# Antibody Fv design against an MbcA/ParS/Xre antitoxin family protein

Target, an MbcA/ParS/Xre antitoxin family protein from Pseudomonadaceae: MDKKDERYEKALLAAEQLLESRKRAKSWLQHYVRGLDAKPIDLLDSDEGLAAVLTIIGRLEHGVVT

Starting Fv, with each chain numbered sequentially: VH: QVQLKESGPGLVAPSQSLSITCTVSGFSLTSYRVHWVRQPPGKGLEWLGVIYTIDETNYNSALMSRLSINRDNSKSQVFLKLNSLQTDDTAIYYCARSNEDLGDAFDYWGQGTLVTVSA VL: DIQMTQSPASLSASVGETVTITCRASENIDDPVAWYQHKQGKSPQLLVYNADNLEEGVPSRFSGSGSGTQFSLKINSLQPEDFGSYYCQHVNSRPDTFGGGTKLEIK

The two are predicted to dock like this:
Amino acid sequence: MDKKDERYEKALLAAEQLLESRKRAKSWLQHYVRGLDAKPIDLLDSDEGLAAVLTIIGRLEHGVVT
Amino acid sequence: QVQLKESGPGLVAPSQSLSITCTVSGFSLTSYRVHWVRQPPGKGLEWLGVIYTIDETNYNSALMSRLSINRDNSKSQVFLKLNSLQTDDTAIYYCARSNEDLGDAFDYWGQGTLVTVSA
Amino acid sequence: DIQMTQSPASLSASVGETVTITCRASENIDDPVAWYQHKQGKSPQLLVYNADNLEEGVPSRFSGSGSGTQFSLKINSLQPEDFGSYYCQHVNSRPDTFGGGTKLEIK
């Protein structure tokens, strides 16, 4: 498995958990996210980029807790 | 071409465990997710679970305490294990792959294998 | 969880007729619906994905439509080989949801 393909699946699964929709998760990965100053999919070439994506997803999950 | 084939025990006693192997060809398990679906006699299709292109799984919540899915990428095999069998676990069991380019719909299915749970 | 209510549960029609099978989601869904044909003794076959895209190799007499909570599979000019069961599916990370199925009988 290509390392980029593995990072994609990890990011996608995390986004699916956040958004509760596979379709919305794919869309989210492909659009500009202000907190990343990038499209999440463009950061998946490196472990550091994946970590940034997962961190943003984690912040979004916990920011909804009330 | 793309093929999936289930191989299972046929007849199993209640309280035992079911093991079914899905052998795939024409694609890599690191490129496509594989799902398990069953159909009890005279009933509809019931989704059981998925193994992703990484070693992560998700299960039907009604069955998750008894169900596990694993894989061996080098053998192109996906494994279903269902514990504590009951007679209502009698069904045809299918494996199928989902295709991201087709909205994650299941484009190829195995032929199915009948498992009968009977005392 | 999303419930997919498929109707009718069974349907009898003559060759040459047009039939419509419907599937209703219990709430608006973002993910689209897939449709499958399942003939006894065979594996299911994908007909439609993303609610309205016809799978390659499927006859053009099949078509899908819908969004939100209402989805339909239409079969124009029924052929003898179209008898069998049909299922809608909402693909979701947990759980995937199939409709209850429609048994189509041809006279």
């Amino acid at each position: 498995m290509d390392k980029k393909d593995e990072r994609y699946e990890k990011a996608l699964l995390a986004a699916e958990q956040l958004l509760e929709s596979r379709k919305r998760a794919k869309s989210w990965l492909q659009h500009y996210v202000r907190g990343l100053d990038a499209k999440p999919i463009d950061l998946l070439d490196s472990d550091e980029g994946l970590a940034a994506v997962l961190t943003i997803i984690g912040r979004l999950e916990h920011g909804v807790v009330t | 071409q793309v093929q999936l084939k289930e191989s299972g025990p046929g007849l199993v006693a209640p309280s035992q465990s079911l093991s079914i192997t899905c052998t795939v060809s024409g694609f890599s398990l690191t490129s496509y997710r594989v799902h398990w679906v069953r159909q009890p006699p005279g009933k509809g299709l019931e989704w059981l679970g998925v193994i992703y292109t990484i070693d992560e799984t998700n299960y039907n919540s009604a069955l998750m305490s008894r169900l596990s899915i694993n894989r061996d990428n080098s053998k192109s095999q996906v494994f279903l294990k269902l514990n504590s069998l009951q007679t209502d676990d009698t069904a045809i069991y299918y494996c199928a792959r989902s295709n991201e380019d087709l909205g994650d719909a299941f484009d190829y299915w195995g032929q199915g294998t009948l498992v009968t749970v009977s005392a | 969880d999303i419930q997919m209510t498929q109707s009718p549960a069974s349907l009898s029609a003559s060759v040459g007729e047009t039939v419509t099978i419907t599937c209703r989601a219990s709430e608006n869904i973002d993910d689209p619906v897939a449709w499958y044909q399942h003939k006894q003794g065979k594996s299911p076959q994908l007909l439609v994905y993303n609610a309205d895209n016809l799978e390659e190799g499927v006859p053009s007499r099949f078509s899908g439509s819908g969004s939100g909570t209402q989805f339909s599979l239409k079969i124009n000019s029924l052929q003898p080989e179209d008898f069998g069961s049909y299922y809608c599916q909402h693909v979701n990370s947990r759980p995937d949801t199939f409709g209850g199925g429609t048994k189509l009988e041809i006279k």

All structures and outcomes here are computed predictions, and none has been tested experimentally.

## Trial 1: heavy-chain E100K

If heavy-chain E100K were made, binding would probably be severely compromised. In the starting design, Glu100 in CDR-H3 hydrogen-bonds to target Tyr8, lies against Tyr8 and Lys26, and forms a salt bridge with Lys26. The lysine variant yields no reliable pose. A likely reason is that the replacement turns an attraction to target Lys26 into a repulsion. The starting design remains the incumbent, the best so far.

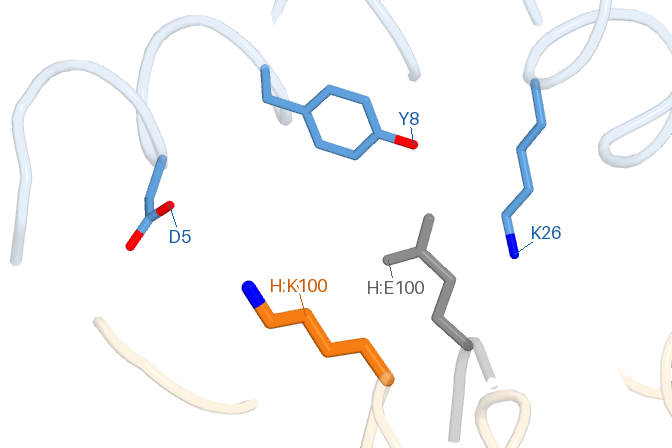
Heavy-chain E100K, with the old side chain in gray, the new one in orange, and target Asp5, Tyr8 and Lys26 in blue. The close-ups each come from a single predicted structure, whose polar contacts are dashed; the text goes by what most predictions agree on, which may be fewer bonds.

## Trial 2: light-chain S93R

Against the incumbent, light-chain S93R is predicted to leave binding about the same. Ser93 in CDR-L3 only grazes target Glu16 and Arg22. The longer arginine reaches target Glu20 and forms a salt bridge with it. That pairing brings no evident benefit, perhaps because the cost of ordering and desolvating flexible charged side chains offsets their attraction. Ser93 stays.

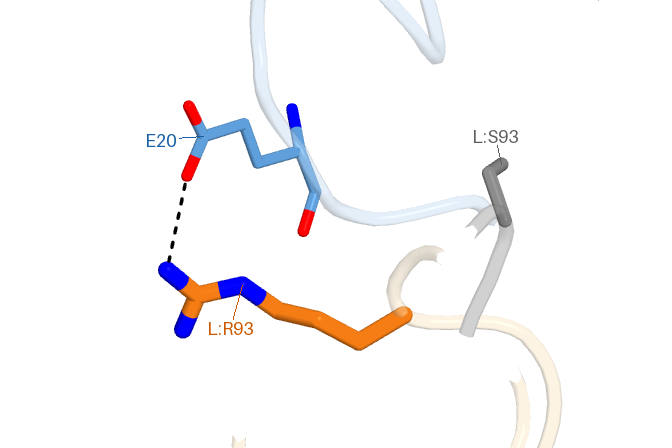
Light-chain S93R near target Glu20, with the old binder superimposed on the new pose.

## Trial 3: light-chain D30L

For light-chain D30L, the predicted binding is weaker than the incumbent's. Asp30 in CDR-L1 rests against target Arg24 and pairs with its positive charge. Leucine still touches Arg24 but cannot form the salt bridge, and heavy-chain Ile54 also loses contact with target Glu6. The result suggests that touching Arg24 is not enough and that the acidic group matters. Asp30 is retained.

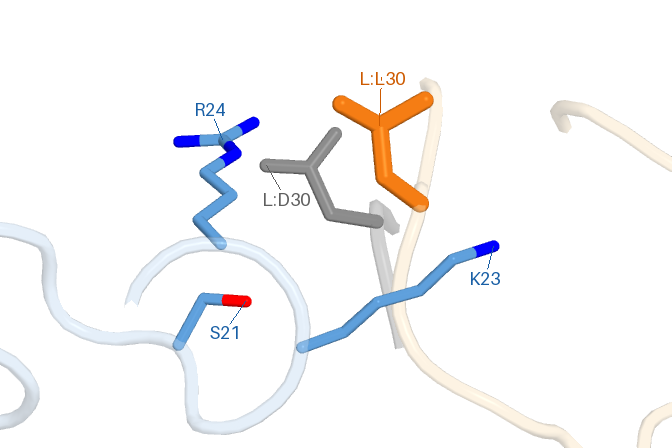
Light-chain D30L beside target Ser21, Lys23 and Arg24.

## Trial 4: heavy-chain E100P

In the modelled complex, heavy-chain E100P is an affinity-reducing change. Proline gives up the glutamate's hydrogen bond to target Tyr8 and its salt bridge with Lys26, leaving only a faint contact with Lys26. Its ring may also constrain CDR-H3. The setback is smaller than with lysine, which fits the idea that removing the favorable charge costs less than reversing it. Glu100 stays.

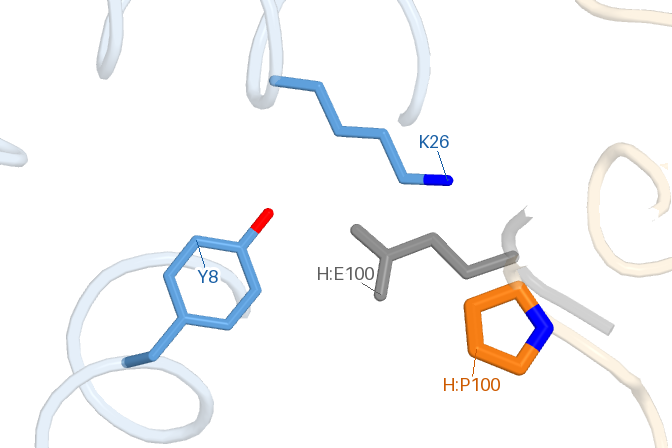
Heavy-chain E100P with target Tyr8 and Lys26.

## Trial 5: heavy-chain I54F

Heavy-chain I54F is predicted to be a large regression from the incumbent. Ile54 in CDR-H2 nestles against target Met1 and the helical residues Glu6, Glu9, Lys10 and Leu13. Charged residues like these offer nonpolar surface along their carbon stems. With phenylalanine, no dependable pose emerges. Both side chains are hydrophobic, so the problem is probably shape: a broad, rigid ring may not fit where a compact branched chain does. The replacement is dropped.

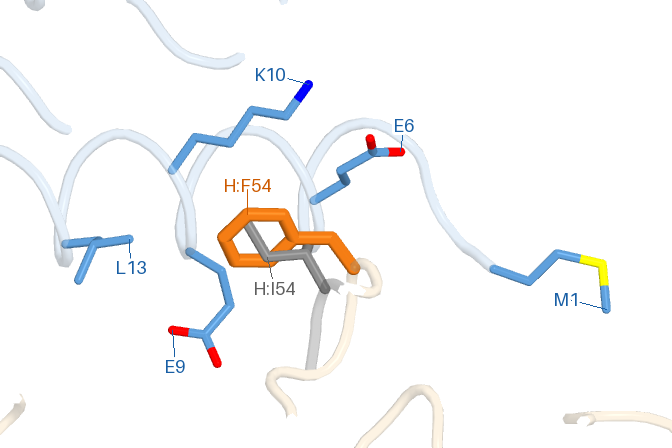
Heavy-chain I54F among target Met1, Glu6, Glu9, Lys10 and Leu13.

## Trial 6: heavy-chain R33N

With heavy-chain R33N, binding would probably be much poorer. Arg33 in CDR-H1 forms salt bridges with target Glu9 and Glu16, although it also lies near the positive Arg22. The asparagine variant cannot be placed on the target with confidence. Short and neutral, asparagine presumably cannot link the glutamates, and any relief from repulsion by Arg22 appears not to compensate. Arg33 stays.

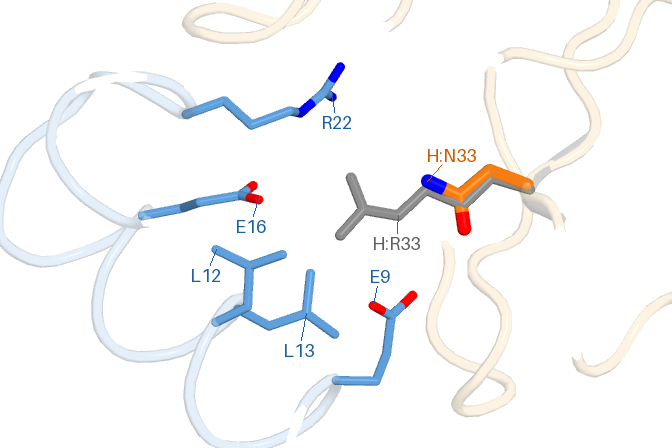
Heavy-chain R33N superimposed on the earlier design's pose, with target Glu9, Leu12, Leu13, Glu16 and Arg22.

## Trial 7: light-chain S93Y

Compared with the incumbent, light-chain S93Y is predicted to bind about equally well. Where serine makes only glancing contact, the tyrosine lies against target Glu16 and Glu20. As with arginine, extra contact brings no evident gain. Position 93 seems to have room for large side chains without depending on them, and serine is kept.

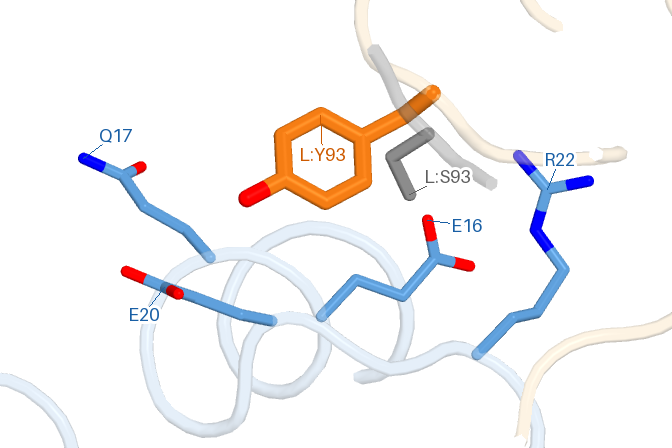
Light-chain S93Y near target Glu16, Gln17, Glu20 and Arg22.

## Trial 8: heavy-chain G103D

The prediction for heavy-chain G103D is improved binding relative to the incumbent. Neither glycine nor aspartate at this CDR-H3 position makes a steady contact with the target. Elsewhere, light-chain Asp30 gains a backbone hydrogen bond to target Lys23, while light-chain Asp31 loses its bond to that residue's backbone.

These contacts do not explain the gain. Aspartate might restrict a flexible loop or add negative charge that suits the target's basic stretch from Arg22 to Lys26. The G103D variant becomes the incumbent.

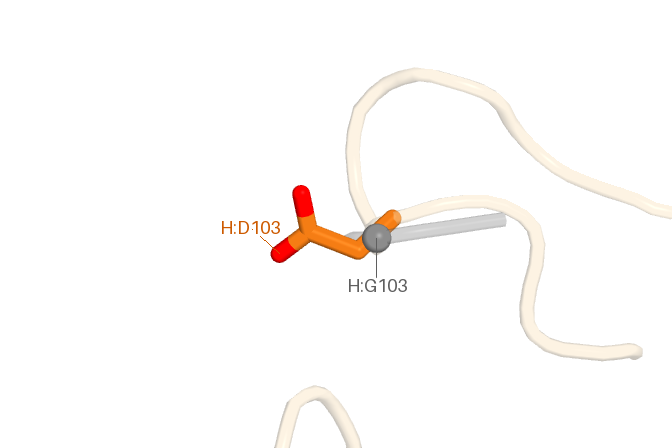
Heavy-chain G103D, with no target residue close enough to be drawn.

## Trial 9: light-chain D52N

Light-chain D52N is modelled as an affinity-neutral change. This CDR-L2 position has no lasting contact with the target as either aspartate or asparagine. Light-chain Pro32 comes to rest against target Lys23, with no evident effect on the outcome. The charge at position 52 appears to matter little, and the incumbent stands.

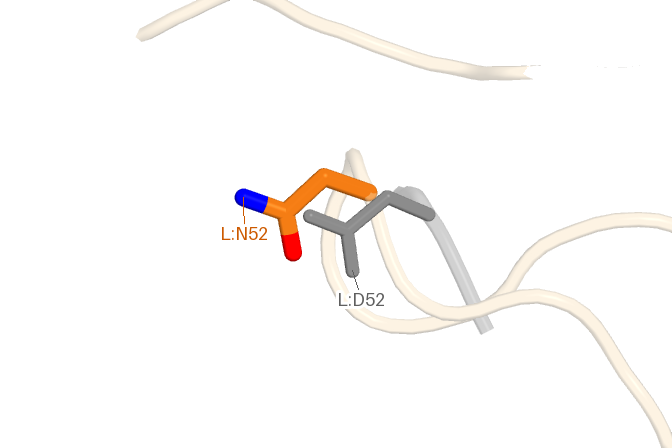
Light-chain D52N, with no target residue near enough to appear.

## Trial 10: heavy-chain R33S

Heavy-chain R33S is predicted to fall far behind the incumbent. Arg33 here bridges target Glu9 and Glu16 and also leans against Arg22, despite their like charges. Serine, like asparagine before it, gives no trustworthy pose. Both results suggest that this site needs arginine's reach and positive charge, though they do not separate those properties. Arg33 is retained.

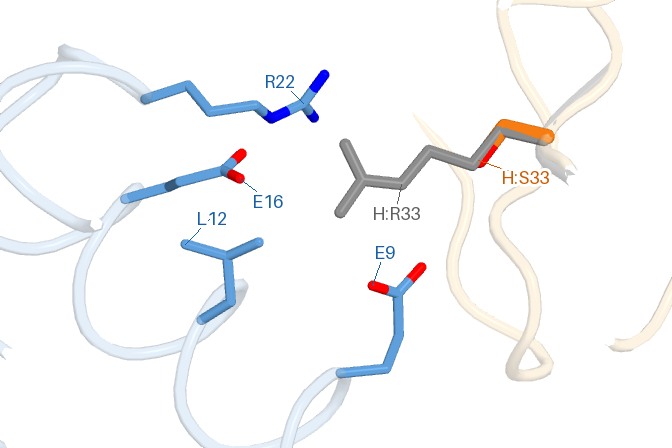
Heavy-chain R33S overlaid on the earlier design's pose, with target Glu9, Leu12, Glu16 and Arg22.

## Trial 11: light-chain N92Q

If light-chain N92Q were made, binding would probably improve. Asn92 in CDR-L3 merely brushes target Glu20 and Ser21, in a loop between helices. Glutamine, longer by one methylene group, hydrogen-bonds to the backbone of Glu20 and lies against Ser21, while its own backbone bonds to that of target Arg22. The extra reach plausibly lets the amide fasten CDR-L3 to this loop.

Other contacts shift too. Heavy-chain Asp103 now forms a salt bridge with target Lys26, while heavy-chain Glu100 and Asp104 lose theirs, and Glu100 gains a backbone hydrogen bond to Lys26. Heavy-chain Tyr52 gains contact with target Glu9, and light-chain Ser93 loses contact with Glu16. The benefit may therefore extend beyond the glutamine's own bonds. The new incumbent carries both G103D and N92Q.

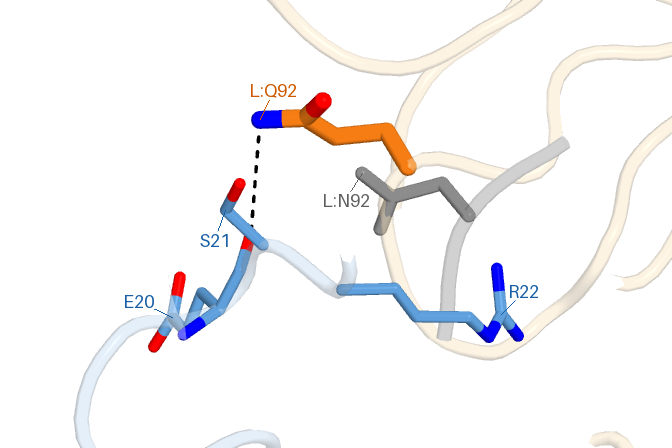
Light-chain N92Q beside target Glu20, Ser21 and Arg22.

## Trial 12: light-chain E55A

Against the incumbent, light-chain E55A is predicted to make little difference to binding. Neither glutamate nor alanine at this CDR-L2 position engages the target, although heavy-chain Ile54 picks up a contact with target Met1. As at light-chain position 52, an acidic group outside the interface seems dispensable. The replacement is not carried forward.

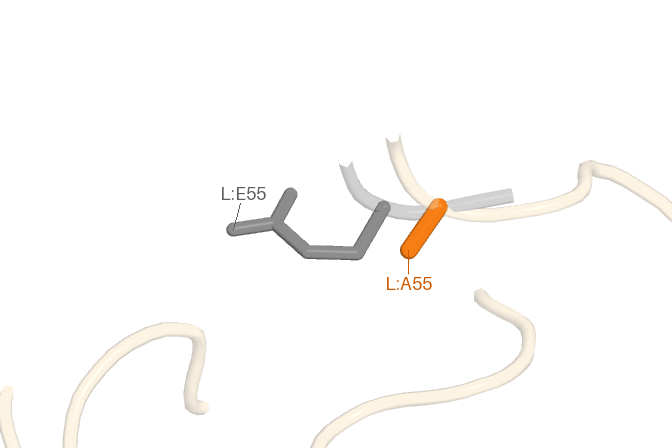
Light-chain E55A, with no target residue within drawing range.

## Trial 13: heavy-chain Y52Q

For heavy-chain Y52Q, the predicted binding is far weaker than the incumbent's. Tyr52 in CDR-H2 lies against target Glu9 and Leu13, and the glutamine variant has no convincing pose. A flexible polar side chain probably cannot supply the broad surface that the aromatic ring presents to this helix, especially to the nonpolar Leu13. Tyr52 stays.

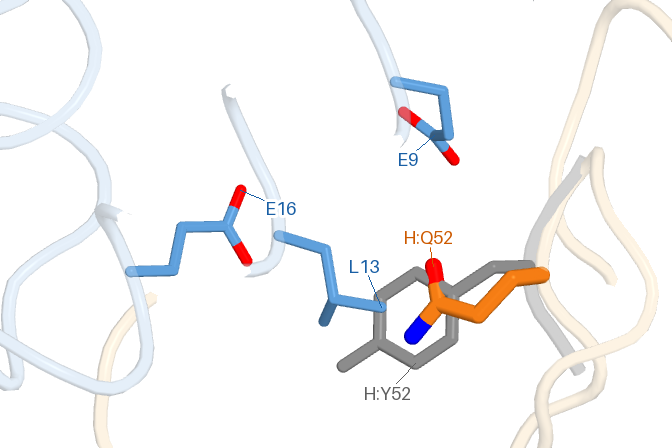
Heavy-chain Y52Q superimposed on the earlier design's pose, with target Glu9, Leu13 and Glu16.

## Trial 14: heavy-chain T53H

In the computed complex, heavy-chain T53H is a strongly affinity-reducing change. Thr53 in CDR-H2 sits against target Glu9 and hydrogen-bonds to it through both backbone and side chain. With histidine, the Fv finds no well-defined position on the target. Histidine can also form hydrogen bonds, but its larger ring probably cannot match the close geometry of the threonine hydroxyl. Thr53 is retained.

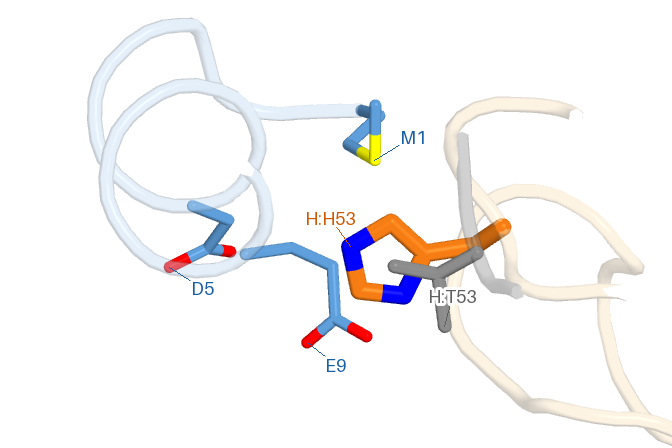
Heavy-chain T53H near target Met1, Asp5 and Glu9.

## Trial 15: light-chain Q92T

Light-chain Q92T is predicted to be a major step back from the incumbent. Threonine loses the glutamine's hydrogen bonds to the backbone of target Glu20 and Arg22 and its contact with Ser21, and only skims Arg22. Backbone hydrogen bonds also disappear between light-chain Val91 and target Arg22 and between heavy-chain Glu100 and target Lys26, and light-chain Ser93 comes away from Glu20.

Together with the asparagine result, this suggests that polarity alone is insufficient and the side chain must be long enough. Threonine's branching near the backbone may also disturb CDR-L3. Gln92 stays.

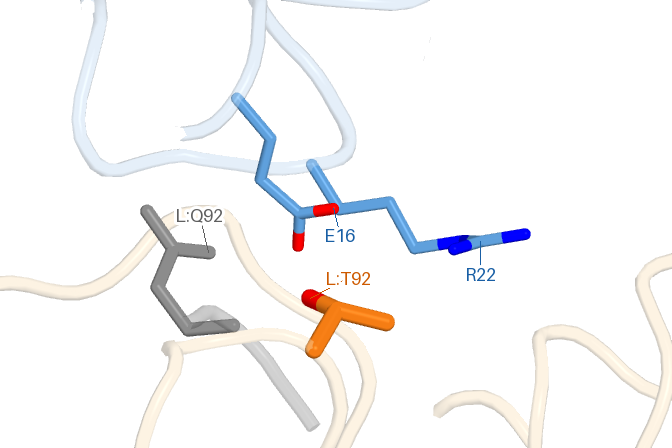
Light-chain Q92T with target Glu16 and Arg22, the old binder overlaid on the new pose.

## Trial 16: heavy-chain T30N

With heavy-chain T30N, binding would probably be about the same. Thr30 in CDR-H1 touches target Met1, and asparagine preserves that contact. The end of the target chain seems to accept either small polar residue. The incumbent is unchanged.

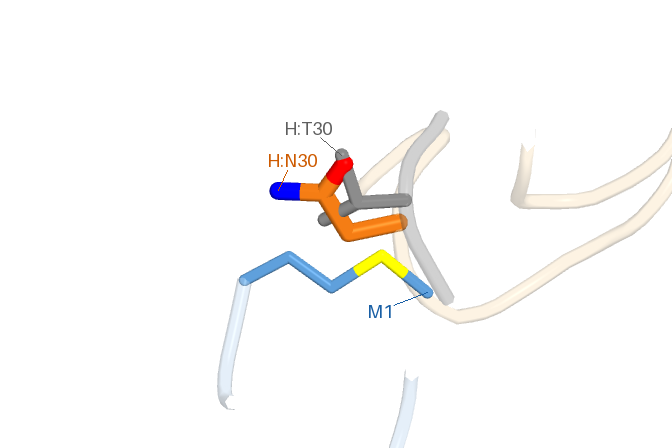
Heavy-chain T30N next to target Met1.

## Trial 17: light-chain R94S

Compared with the incumbent, light-chain R94S is predicted to make a much poorer binder. Arg94 in CDR-L3 lies against target Arg22 despite their shared positive charge, whereas serine makes no steady contact. Light-chain Gln92 also loses contact with target Ser21. At target Lys26, heavy-chain Glu100 loses its backbone hydrogen bond, and the salt bridge passes from heavy-chain Asp103 to Asp104.

Arginines can pack together when nearby acidic groups offset their charges. Such packing, or support for the shape of CDR-L3, may outweigh the repulsion here. Arg94 is kept.

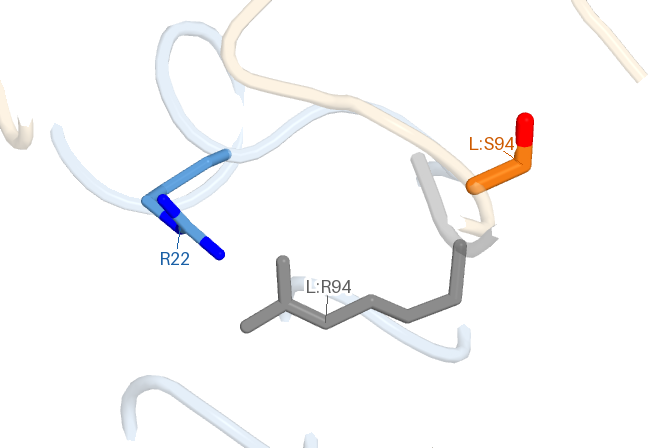
Light-chain R94S near target Arg22.

## Trial 18: light-chain R94D

The prediction for light-chain R94D is sharply weakened binding relative to the incumbent. On charge alone, aspartate should suit target Arg22 better than arginine does, yet the variant gives no reliable pose. Serine and aspartate are both short, so their shared problem may be the loss of arginine's long packing surface. The incumbent stands.

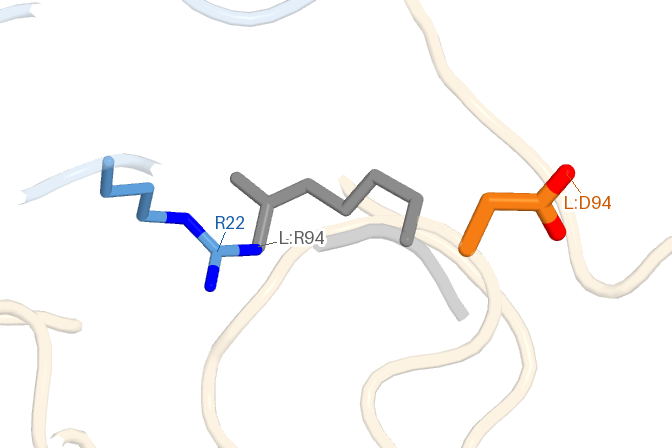
Light-chain R94D overlaid on the earlier design's pose, with target Arg22.

## Final design

The best design combines heavy-chain G103D and light-chain N92Q. It is predicted to bind far better than the starting Fv, although confidence in the modelled interface is only moderate.

Final sequence: VH: QVQLKESGPGLVAPSQSLSITCTVSGFSLTSYRVHWVRQPPGKGLEWLGVIYTIDETNYNSALMSRLSINRDNSKSQVFLKLNSLQTDDTAIYYCARSNEDLDDAFDYWGQGTLVTVSA VL: DIQMTQSPASLSASVGETVTITCRASENIDDPVAWYQHKQGKSPQLLVYNADNLEEGVPSRFSGSGSGTQFSLKINSLQPEDFGSYYCQHVQSRPDTFGGGTKLEIK

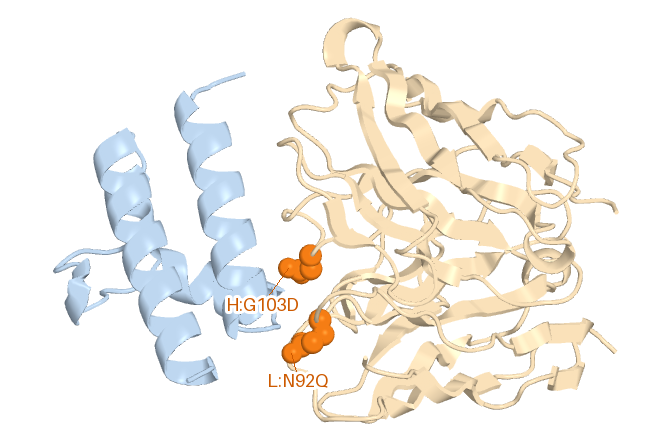
The whole final complex, with the target in pale blue, the binder in pale orange, and side chains that differ from the start as orange spheres.

## What the target wants from a binder

Along the target helix bearing Glu9, Leu13 and Glu16, the predictions favor a long, positive arginine at heavy-chain position 33 to pair with the glutamates. Beside it, they favor a closely fitted CDR-H2: aromatic Tyr52, the small hydroxyl-bearing Thr53 and the compact hydrophobic Ile54.

Around the target's basic stretch, they favor acidic partners: light-chain Asp30 for Arg24, and heavy-chain Glu100 and Asp103 for Lys26, with Glu100 also bonding to Tyr8. Heavy-chain Asp104 and light-chain Asp96 pair with target Arg22 in the final model, though neither is tested by replacement. In CDR-L3, the preference is for Gln92, long enough to reach the backbone of target Glu20, and for Arg94 against target Arg22.

The predictions argue against bulky rings at heavy-chain positions 53 and 54, losing the ring at heavy-chain 52, removing the acids at heavy-chain 100 and light-chain 30, and shortening heavy-chain Arg33 or light-chain Gln92 and Arg94. The replacements tried at heavy-chain 30 and light-chain 52, 55 and 93 make little predicted difference. An added contact is not necessarily a gain on this target, and an arginine near a like charge can be worth keeping.